The target is a pentapeptide repeat-containing protein from Methylopila sp. Yamaguchi.

Target sequence: MLARYARGERSFQETDTEDPEVLGLDEAILAGADFSRSFLVGSFRRADLRGASFHKANVKTCDFSYADLSHADFRGAAIDATIFQGANLFGARFAGASSQGHEMADGEFPDQ

Starting antibody Fv, numbered sequentially along each chain: VH: QVQLQQSDAELVKPGASVKISCKASGYTYTNIYIHWVKQKPEQGLEWIGYIIIELGITKYNEKFKGKATLTADKSSSTAYMQLNSLTSEDSAVYFCKMNPGYYWGQGTTLTVSS VL: DIVMTQSQKFMSTSLGNRVSVTCKASQNVIFLVAWFQQKPGQSPKTLIYSASDRLSGVPDRFTGSGSGTDFTLTINNVQSEDLAEYFCQQMLSYPETFGGGTKLEIK

The two are predicted to dock like this:
């Protein structure tokens, strides 16, 4: 993943993290990466995710603590137990994202 | 109401060091990045790096590694940039900029004169 | 490094006109472009982020458009206080990089 990104690849749509493997992407440089419709489990602590897409992705239980998620797209994503502590959510979008049966409104943000 | 207040202009001799401050106030964000930008009258703008105030974590433009050192005081929401081994090429206006919100400080003029 | 090019160094217009300031990236920057205004002797003021999103307090006569490599700041109904230099900045890749600026003069 990171080697492909470093070579200029930005589309990682429909990427599925297989059990028992989880992602270890702490501090990863992934600005503008497209994870639309992916099923991801793991850690993105302090990652650079500016403008990344998680459109309709399952990111349940993912840890985005202190990540730069400015302008990220979480519309329609599953975010149950997803951690956003200290993350930069400026300009991020969560309309239609779901958490424990709650569908997020336009302009609504998850707890941090 | 968000303000980035920078330290006063500096006049220094070649070979010296200087430490420029940027105090952030009036924001409600849970965590902020302070970016540093160099502007020379005829050479435009160069990104130096950032510091994450809460964590003290830095990132540098490779051109400025060894020249600039970024630090922060979390309790006062103040970022610092130290510039070492000054030459006339370091004479510029230095700005801090906050992410999120994209607010700019007023600038600090550094003059390195022999 | 991604090079940001503003091909027009100077532009001149009259009050009430529309002007467009252009910026071209050497690589795809998606939509992670900001525009800022710098008046003589002053610090920059950010106008637009994410190519088209206006910051709070910025007059709606300032609009941003574009994606990929080609970006435009449009100033409608130019006012006397719009006399400034305008810069683009890409925020996708480190080091972040700036356009060379476009100075707007008002006849």
């Amino acid at each position: 993943m990171l080697a492909r990104y470093a070579r200029g690849e930005r589309s990682f749509q429909e990427t599925d993290t297989e059990d028992p493997e989880v992602l270890g992407l702490d501090e990863a440089i992934l600005a503008g990466a497209d994870f639309s419709r992916s099923f991801l489990v793991g850690s993105f602590r302090r990652a650079d995710l500016r403008g990344a897409s998680f459109h309709k992705a399952n990111v349940k239980t993912c840890d985005f603590s202190y990540a730069d998620l400015s302008h990220a797209d979480f519309r329609g994503a599953a975010i149950d137990a997803t951690i956003f502590q200290g993350a930069n959510l400026f300009g991020a979008r969560f309309a239609g994202a779901s958490s424990q049966g709650h569908e997020m409104a336009d302009g609504e943000f998850p707890d941090q | 109401q968000v303000q980035l207040q920078q330290s006063d202009a500096e006049l220094v001799k070649p070979g010296a060091s200087v430490k420029i401050s940027c105090k952030a106030s009036g924001y409600t964000y849970t965590n902020i990045y302070i970016h540093w930008v160099k502007q020379k009258p005829e050479q435009g703008l160069e990104w130096i790096g950032y510091i994450i105030i809460e964590l003290g974590i830095t990132k540098y433009n490779e051109k400025f590694k060894g020249k600039a050192t970024l630090t922060a005081d979390k309790s006062s929401s103040t970022a610092y940039m130290q510039l070492n081994s000054l030459t006339s090429e370091d004479s510029a206006v230095y700005f801090c900029k906050m992410n999120p919100g994209y607010y700019w400080g007023q600038g600090t003029t550094l003059t390195v004169s022999s | 490094d991604i090079v940001m090019t503003q091909s027009q160094k100077f532009m001149s217009t009259s009050l009430g006109n529309r002007v467009s300031v252009t910026c071209k990236a050497s690589q795809n920057v998606i939509f992670l472009v900001a525009w800022f205004q710098q008046k003589p002797g002053q610090s920059p003021k950010t106008l637009i982020y994410s190519a088209s999103d206006r910051l709070s307090g910025v007059p709606d006569r300032f609009t941003g458009s574009g994606s990929g490599t080609d970006f435009t700041l449009t100033i409608n109904n130019v006012q006397s206080e719009d006399l400034a230099e305008y810069f683009c900045q890409q925020m996708l890749s480190y080091p972040e990089t700036f356009g060379g600026g476009t100075k707007l003069e008002i006849k």

Every structure and effect described here comes from computational prediction, and no binding was measured.

## Candidate 1: light-chain 30

The edit is I to F at light-chain position 30, in CDR-L1. Predicted affinity decreases sharply from the starting design, the first parent. I30 rests against target G32, whereas the edited antibody cannot be placed reliably. Glycine has no side chain, so this contact lies close to the target backbone, where a rigid ring may not fit.

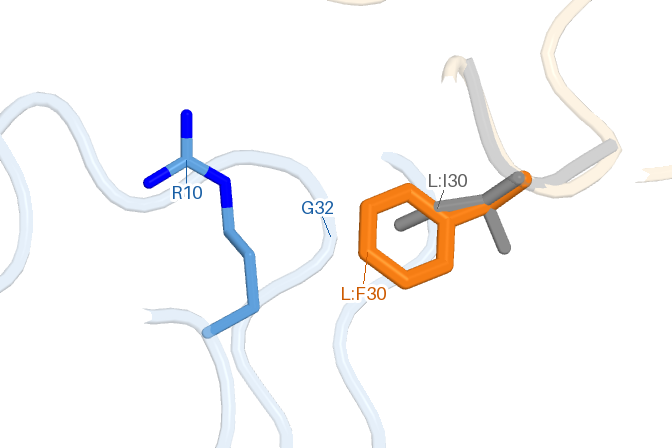
Light-chain I30 to F, overlaid on the parent's pose near target R10 and G32, with the old side chain gray, the new one orange and target residues blue. These views use one predicted model apiece and draw its polar contacts as dashes; the text goes by what most predictions agree on, which may be fewer bonds.

## Candidate 2: heavy-chain 100 and 102

Heavy-chain CDR-H3 takes P to L at position 100 and Y to M at position 102. The predicted effect is strongly negative. In the parent, both residues touch target F90, and Y102 hydrogen-bonds to target H71. No dependable pose emerges. Losing proline's rigidity or tyrosine's ring and hydroxyl could each be responsible.

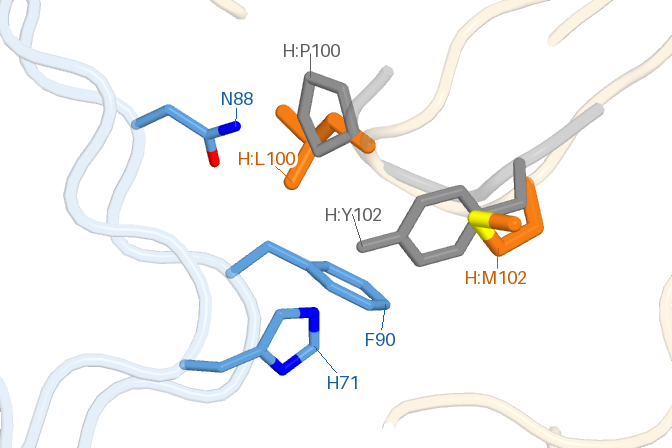
Heavy-chain P100 to L and Y102 to M, overlaid on the parent's pose by target H71, N88 and F90.

## Candidate 3: light-chain 91

Changing M to D at light-chain position 91, in CDR-L3, is expected to reduce affinity greatly. M91 hydrogen-bonds to target R50 through its backbone, which aspartate could also do, yet the candidate's placement is uncertain. Perhaps a charge is costly in a spot suited to a nonpolar side chain.

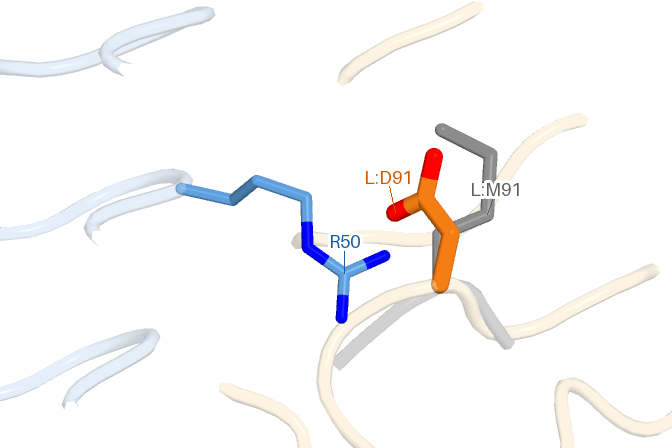
Light-chain M91 to D, overlaid on the parent's pose beside target R50.

## Candidate 4: heavy-chain 31 and 102

The heavy-chain edits are N to H at position 31, in CDR-H1, and Y to L at position 102. Predicted affinity falls steeply. The parent's N31 lies against target Y66 and G86, but the new contacts cannot be trusted. Leucine cannot reproduce the Y102 hydrogen bond to target H71, although histidine's bulk may also contribute.

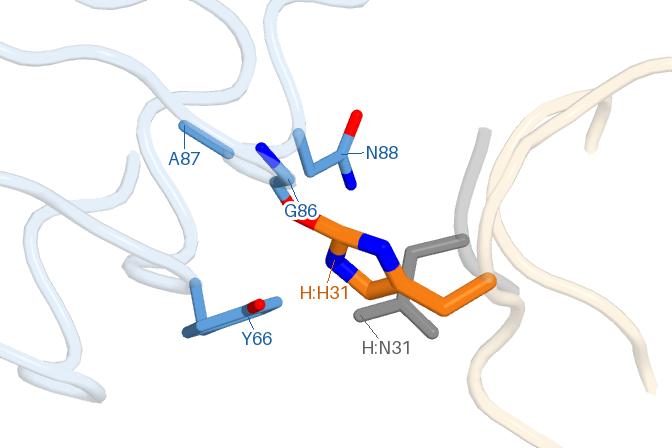
Heavy-chain N31 to H near target Y66, G86, A87 and N88.

## Candidate 5: heavy-chain 101, light-chain 49

This candidate pairs G to I at heavy-chain position 101 with Y to F at light-chain framework position 49. The predicted effect is large and negative. Before editing, G101 grazes target F90 and Y49 contacts target H71 and F90; afterwards, there is no reliable pose. Isoleucine might distort a CDR-H3 turn that needs glycine, or the missing hydroxyl might matter.

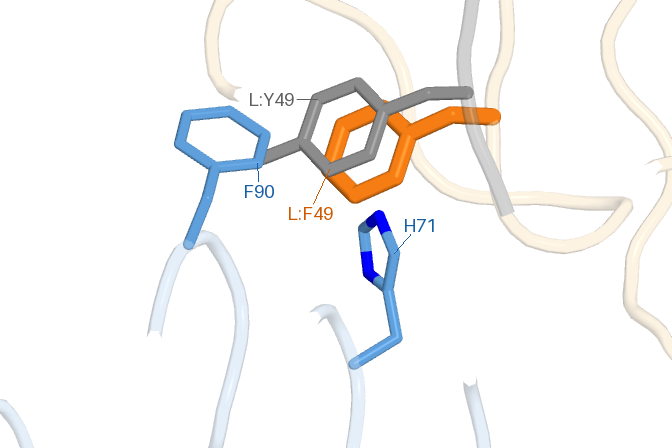
Light-chain Y49 to F beside target H71 and F90.

## Candidate 6: light-chain 32 and 50

The light chain receives L to F at position 32 and S to F at position 50, in CDR-L2. Together they are expected to reduce affinity severely. F50 gives up serine's hydrogen bond to target H71 and covers R50, G51 and H71, the target patch L32 held. F32 shifts toward target A31 and G32. New contacts form elsewhere, but hydrogen bonds from heavy-chain N99 to target N88 and light-chain Y94 to target R50 disappear, suggesting that the rings push the interface out of register.

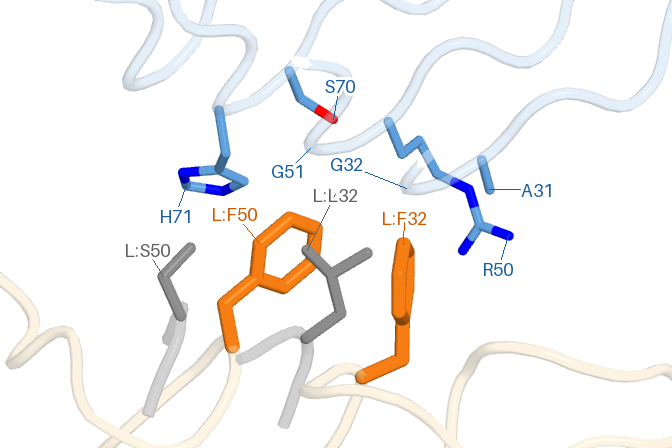
Light-chain L32 to F and S50 to F among target A31, G32, R50, G51 and H71.

## Candidate 7: light-chain 31 and 94

The light-chain edits are F to H at position 31 and Y to D at position 94. Predicted affinity increases, and this candidate becomes the parent. Y94 lay against target R50 and hydrogen-bonded to it; D94 forms a salt bridge instead, despite the like charge of nearby target D48. H31, like the phenylalanine before it, only brushes the target, while heavy-chain E54 gains contact with target Y66. The salt bridge is a plausible cause, though neither edit is tested alone.

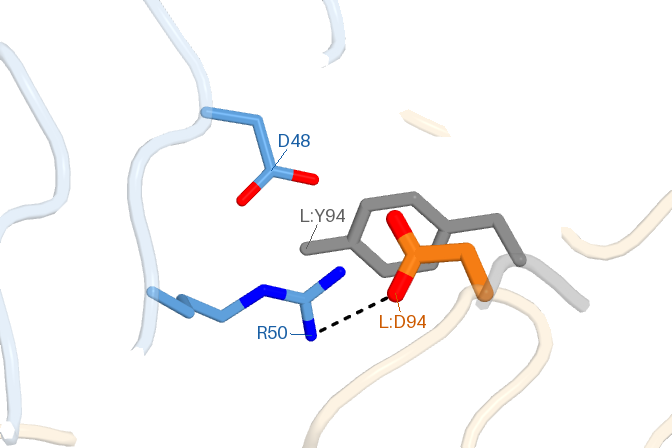
Light-chain Y94 to D with target D48 and R50.

## Candidate 8: light-chain 31 and 94 again

Next come H to K at light-chain position 31 and D to E at position 94. The predicted effect is heavily negative. With no credible pose, the fate of the salt bridge to target R50 is unknown. Glutamate keeps the charge but may reach too far, and lysine brings a positive charge near target H71 that may be unwelcome.

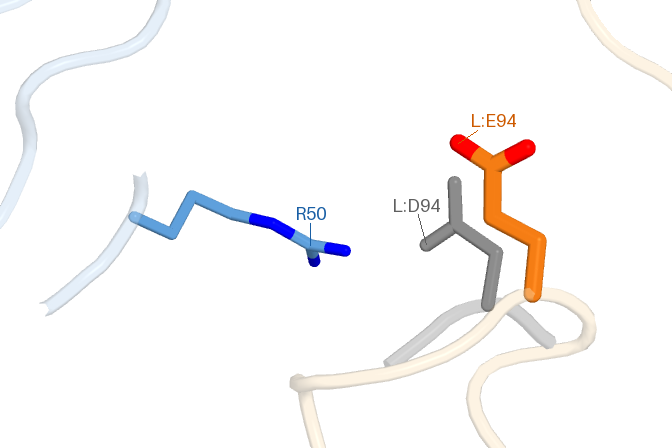
Light-chain D94 to E beside target R50.

## Candidate 9: heavy-chain 31, light-chain 30

Here N to G at heavy-chain position 31 accompanies I to E at light-chain position 30. Predicted affinity decreases greatly. G31 has a backbone hydrogen bond to target G86 but lacks asparagine's packing against G86 and Y66, and E30 hardly reaches target G32. Both edits thin the packing, which a new hydrogen bond from heavy-chain T30 to target Q112 apparently cannot offset.

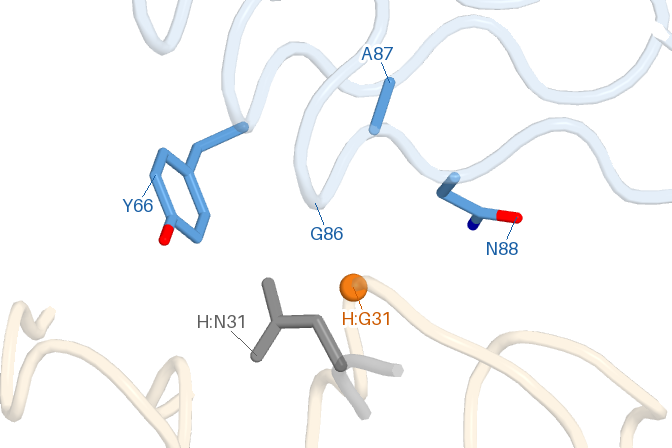
Heavy-chain N31 to G near target Y66, G86, A87 and N88.

## Candidate 10: light-chain 30 and 93

The light chain takes I to V at position 30 and S to E at position 93. The pair is expected to reduce affinity. The shorter valine only skims target G32. E93 forms a salt bridge with target R10, where serine merely grazed target R50, but heavy-chain N31 and E54 lose their packing on target Y66. An added charge pair seems not to repay looser packing.

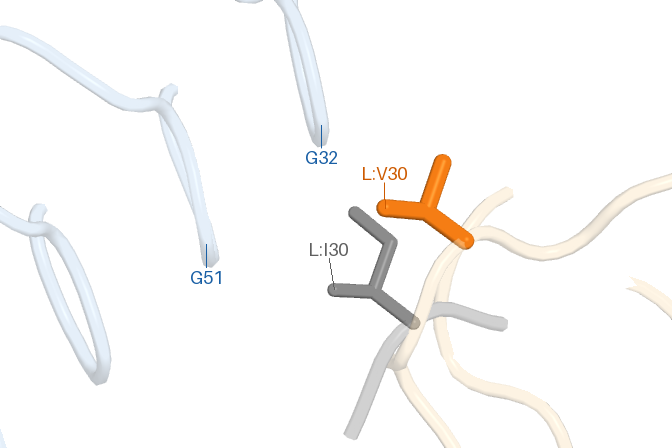
Light-chain I30 to V near target G32 and G51.

## Candidate 11: heavy-chain 57

With I to T at heavy-chain position 57, in CDR-H2, predicted affinity is essentially unchanged, and the parent is kept. Isoleucine leans on target R46, while threonine makes no lasting contact. That contact probably contributes little.

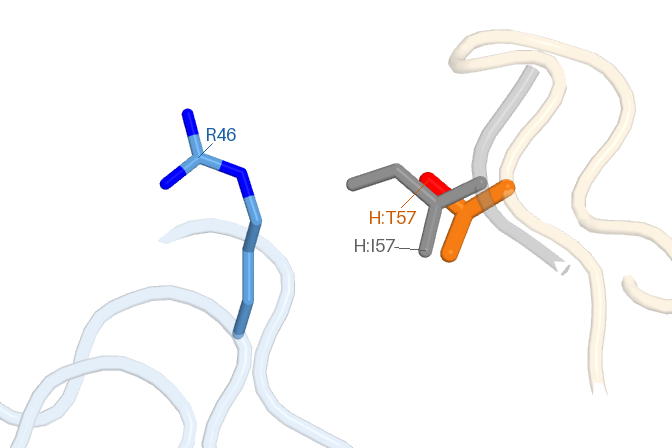
Heavy-chain I57 to T near target R46.

## Candidate 12: heavy-chain 33, light-chain 55

This candidate combines Y to W at heavy-chain position 33 with L to H at light-chain position 55. The predicted effect is positive, and both edits carry forward. Y33 contacted target D68; the broader tryptophan spreads across target A67, D68, A87 and N88, and heavy-chain P100 also settles against N88. H55 loses leucine's faint touch on target F90. The wider ring coverage is the likelier explanation, but the edits are not separated.

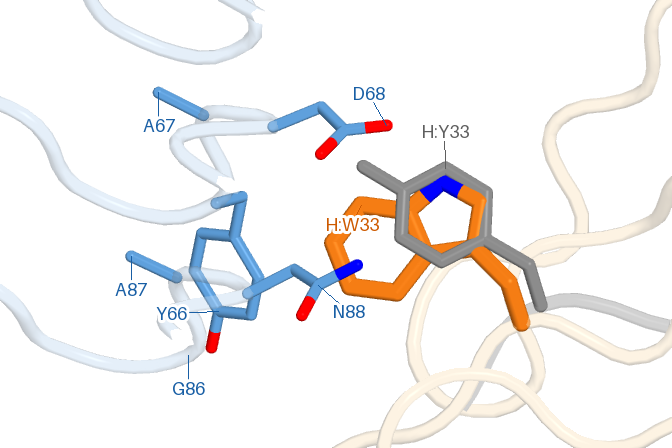
Heavy-chain Y33 to W with target A67, D68, A87 and N88.

## Candidate 13: light-chain 91

The edit is M to I at light-chain position 91. The predicted effect is neutral, so the parent stands. The backbone hydrogen bond to target R50 survives, and both I91 and light-chain Y49 gain packing against target H71. Compared with aspartate in candidate 3, this suggests that nonpolar character matters more here than exact shape.

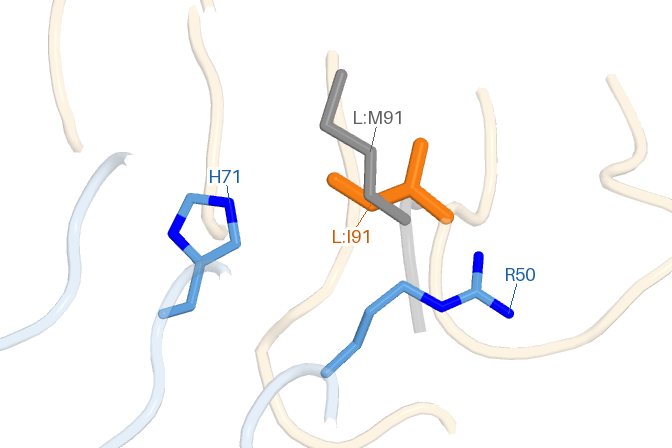
Light-chain M91 to I beside target R50 and H71.

## Candidate 14: heavy-chain 54

Changing E to D at heavy-chain position 54 is expected to leave affinity about level, and the edit is not retained. The shorter acid still touches target Y66 but no longer hydrogen-bonds to it, so that bond appears dispensable.

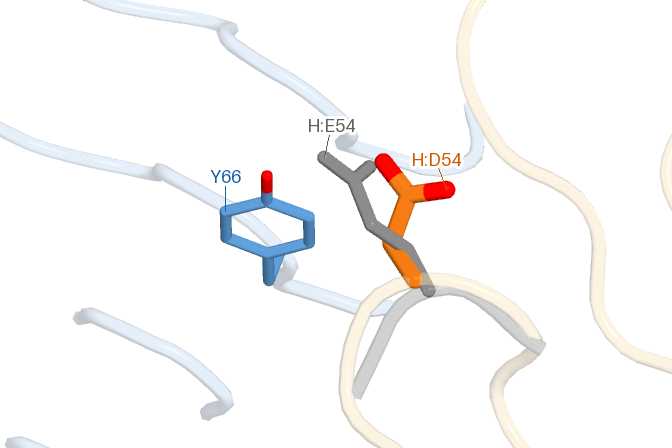
Heavy-chain E54 to D beside target Y66.

## Candidate 15: light-chain 32 and 94

The light-chain edits are L to T at position 32 and D to S at position 94. Predicted affinity decreases. Threonine keeps contact with target H71 but loses leucine's reach to R50 and G51, while serine replaces the salt bridge to R50 with a hydrogen bond. Both loosen the hold on this arginine, so either could be responsible.

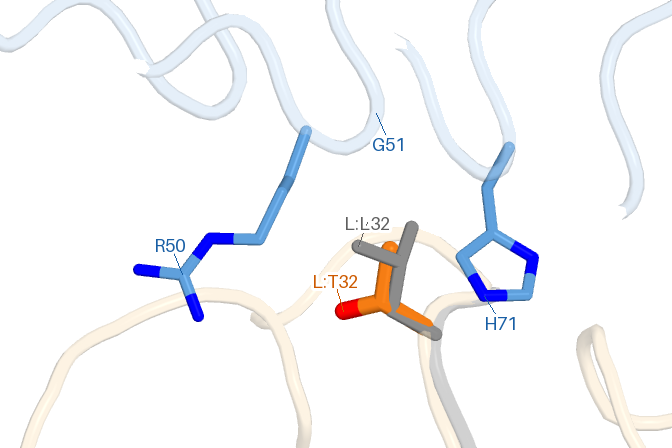
Light-chain L32 to T near target R50, G51 and H71.

## Candidate 16: heavy-chain 30 and 102

The heavy chain takes T to Y at position 30 and Y to F at position 102. A large reduction in affinity is expected. Y30 presses on target G86, which threonine only brushed. F102 still contacts target H71 and F90 but cannot hydrogen-bond to H71. Every replacement of Y102 removes the hydroxyl and fares poorly, which points to that bond, although each comes with a second edit.

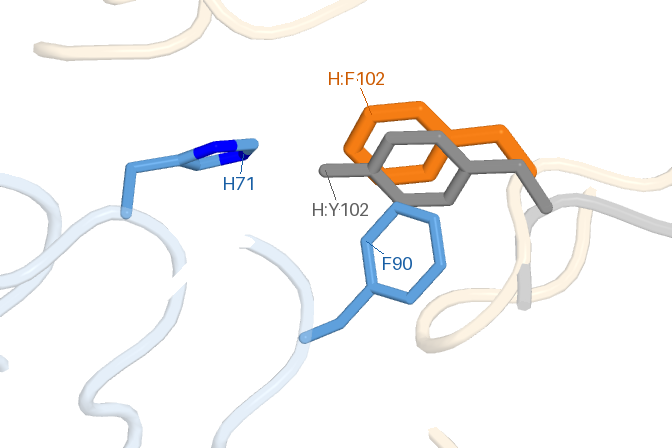
Heavy-chain Y102 to F beside target H71 and F90.

## Candidate 17: heavy-chain 52

The edit I to M at heavy-chain position 52, in CDR-H2, is expected to enhance affinity, and it is kept. Isoleucine had no persistent target contact, whereas the longer, flexible methionine reaches target Y66. Heavy-chain I57 gains packing on target R46, while N31 loses it on Y66 and W33 on D68. The edit stands alone, so the gain belongs to it, probably through methionine's fit against the aromatic ring.

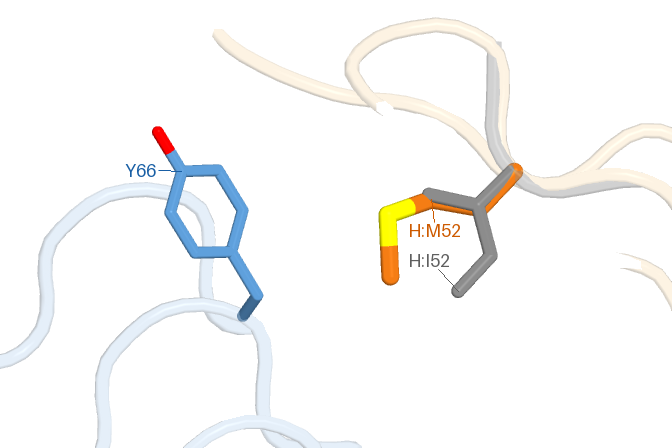
Heavy-chain I52 to M beside target Y66.

## What the predictions favor

Candidate 17 is the best design overall, with a confidently modelled interface and predicted affinity far above the start. It carries heavy-chain W33 and M52 and light-chain H31, D94 and H55.

Final sequence: VH: QVQLQQSDAELVKPGASVKISCKASGYTYTNIWIHWVKQKPEQGLEWIGYIMIELGITKYNEKFKGKATLTADKSSSTAYMQLNSLTSEDSAVYFCKMNPGYYWGQGTTLTVSS VL: DIVMTQSQKFMSTSLGNRVSVTCKASQNVIHLVAWFQQKPGQSPKTLIYSASDRHSGVPDRFTGSGSGTDFTLTINNVQSEDLAEYFCQQMLSDPETFGGGTKLEIK

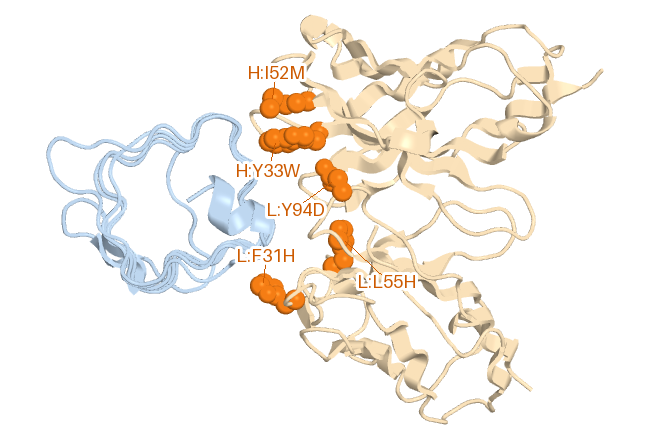
The final complex, with the target pale blue, the binder pale orange and side chains that differ from the start as orange spheres.

Around target R50, the predictions favor salt bridges from light-chain D94 and E96, backbone hydrogen bonds from positions 91 and 92, and a nonpolar side chain at 91. Medium aliphatic residues suit light-chain 30 and 32, with isoleucine against target G32 and leucine across R50, G51 and H71.

At target H71, they favor hydrogen-bonding partners: heavy-chain Y102 and light-chain S50, with light-chain H31 bonding to its backbone. Heavy-chain P100, Y102 and light-chain Y49 cover target F90, and heavy-chain N99 bonds to N88. The heavy chain also does well with a broad ring at 33 over target A87 and N88, asparagine at 31 by G86, and methionine at 52 against Y66. Heavy-chain 54 and 57 tolerate the smaller residues tried.

The predictions argue against phenylalanine at light-chain 30 and aspartate at light-chain 91. On the weaker evidence of paired edits, they also discourage rings at light-chain 32 and 50, replacing light-chain D94, altering heavy-chain 100 or 101, and removing the hydroxyl of heavy-chain Y102.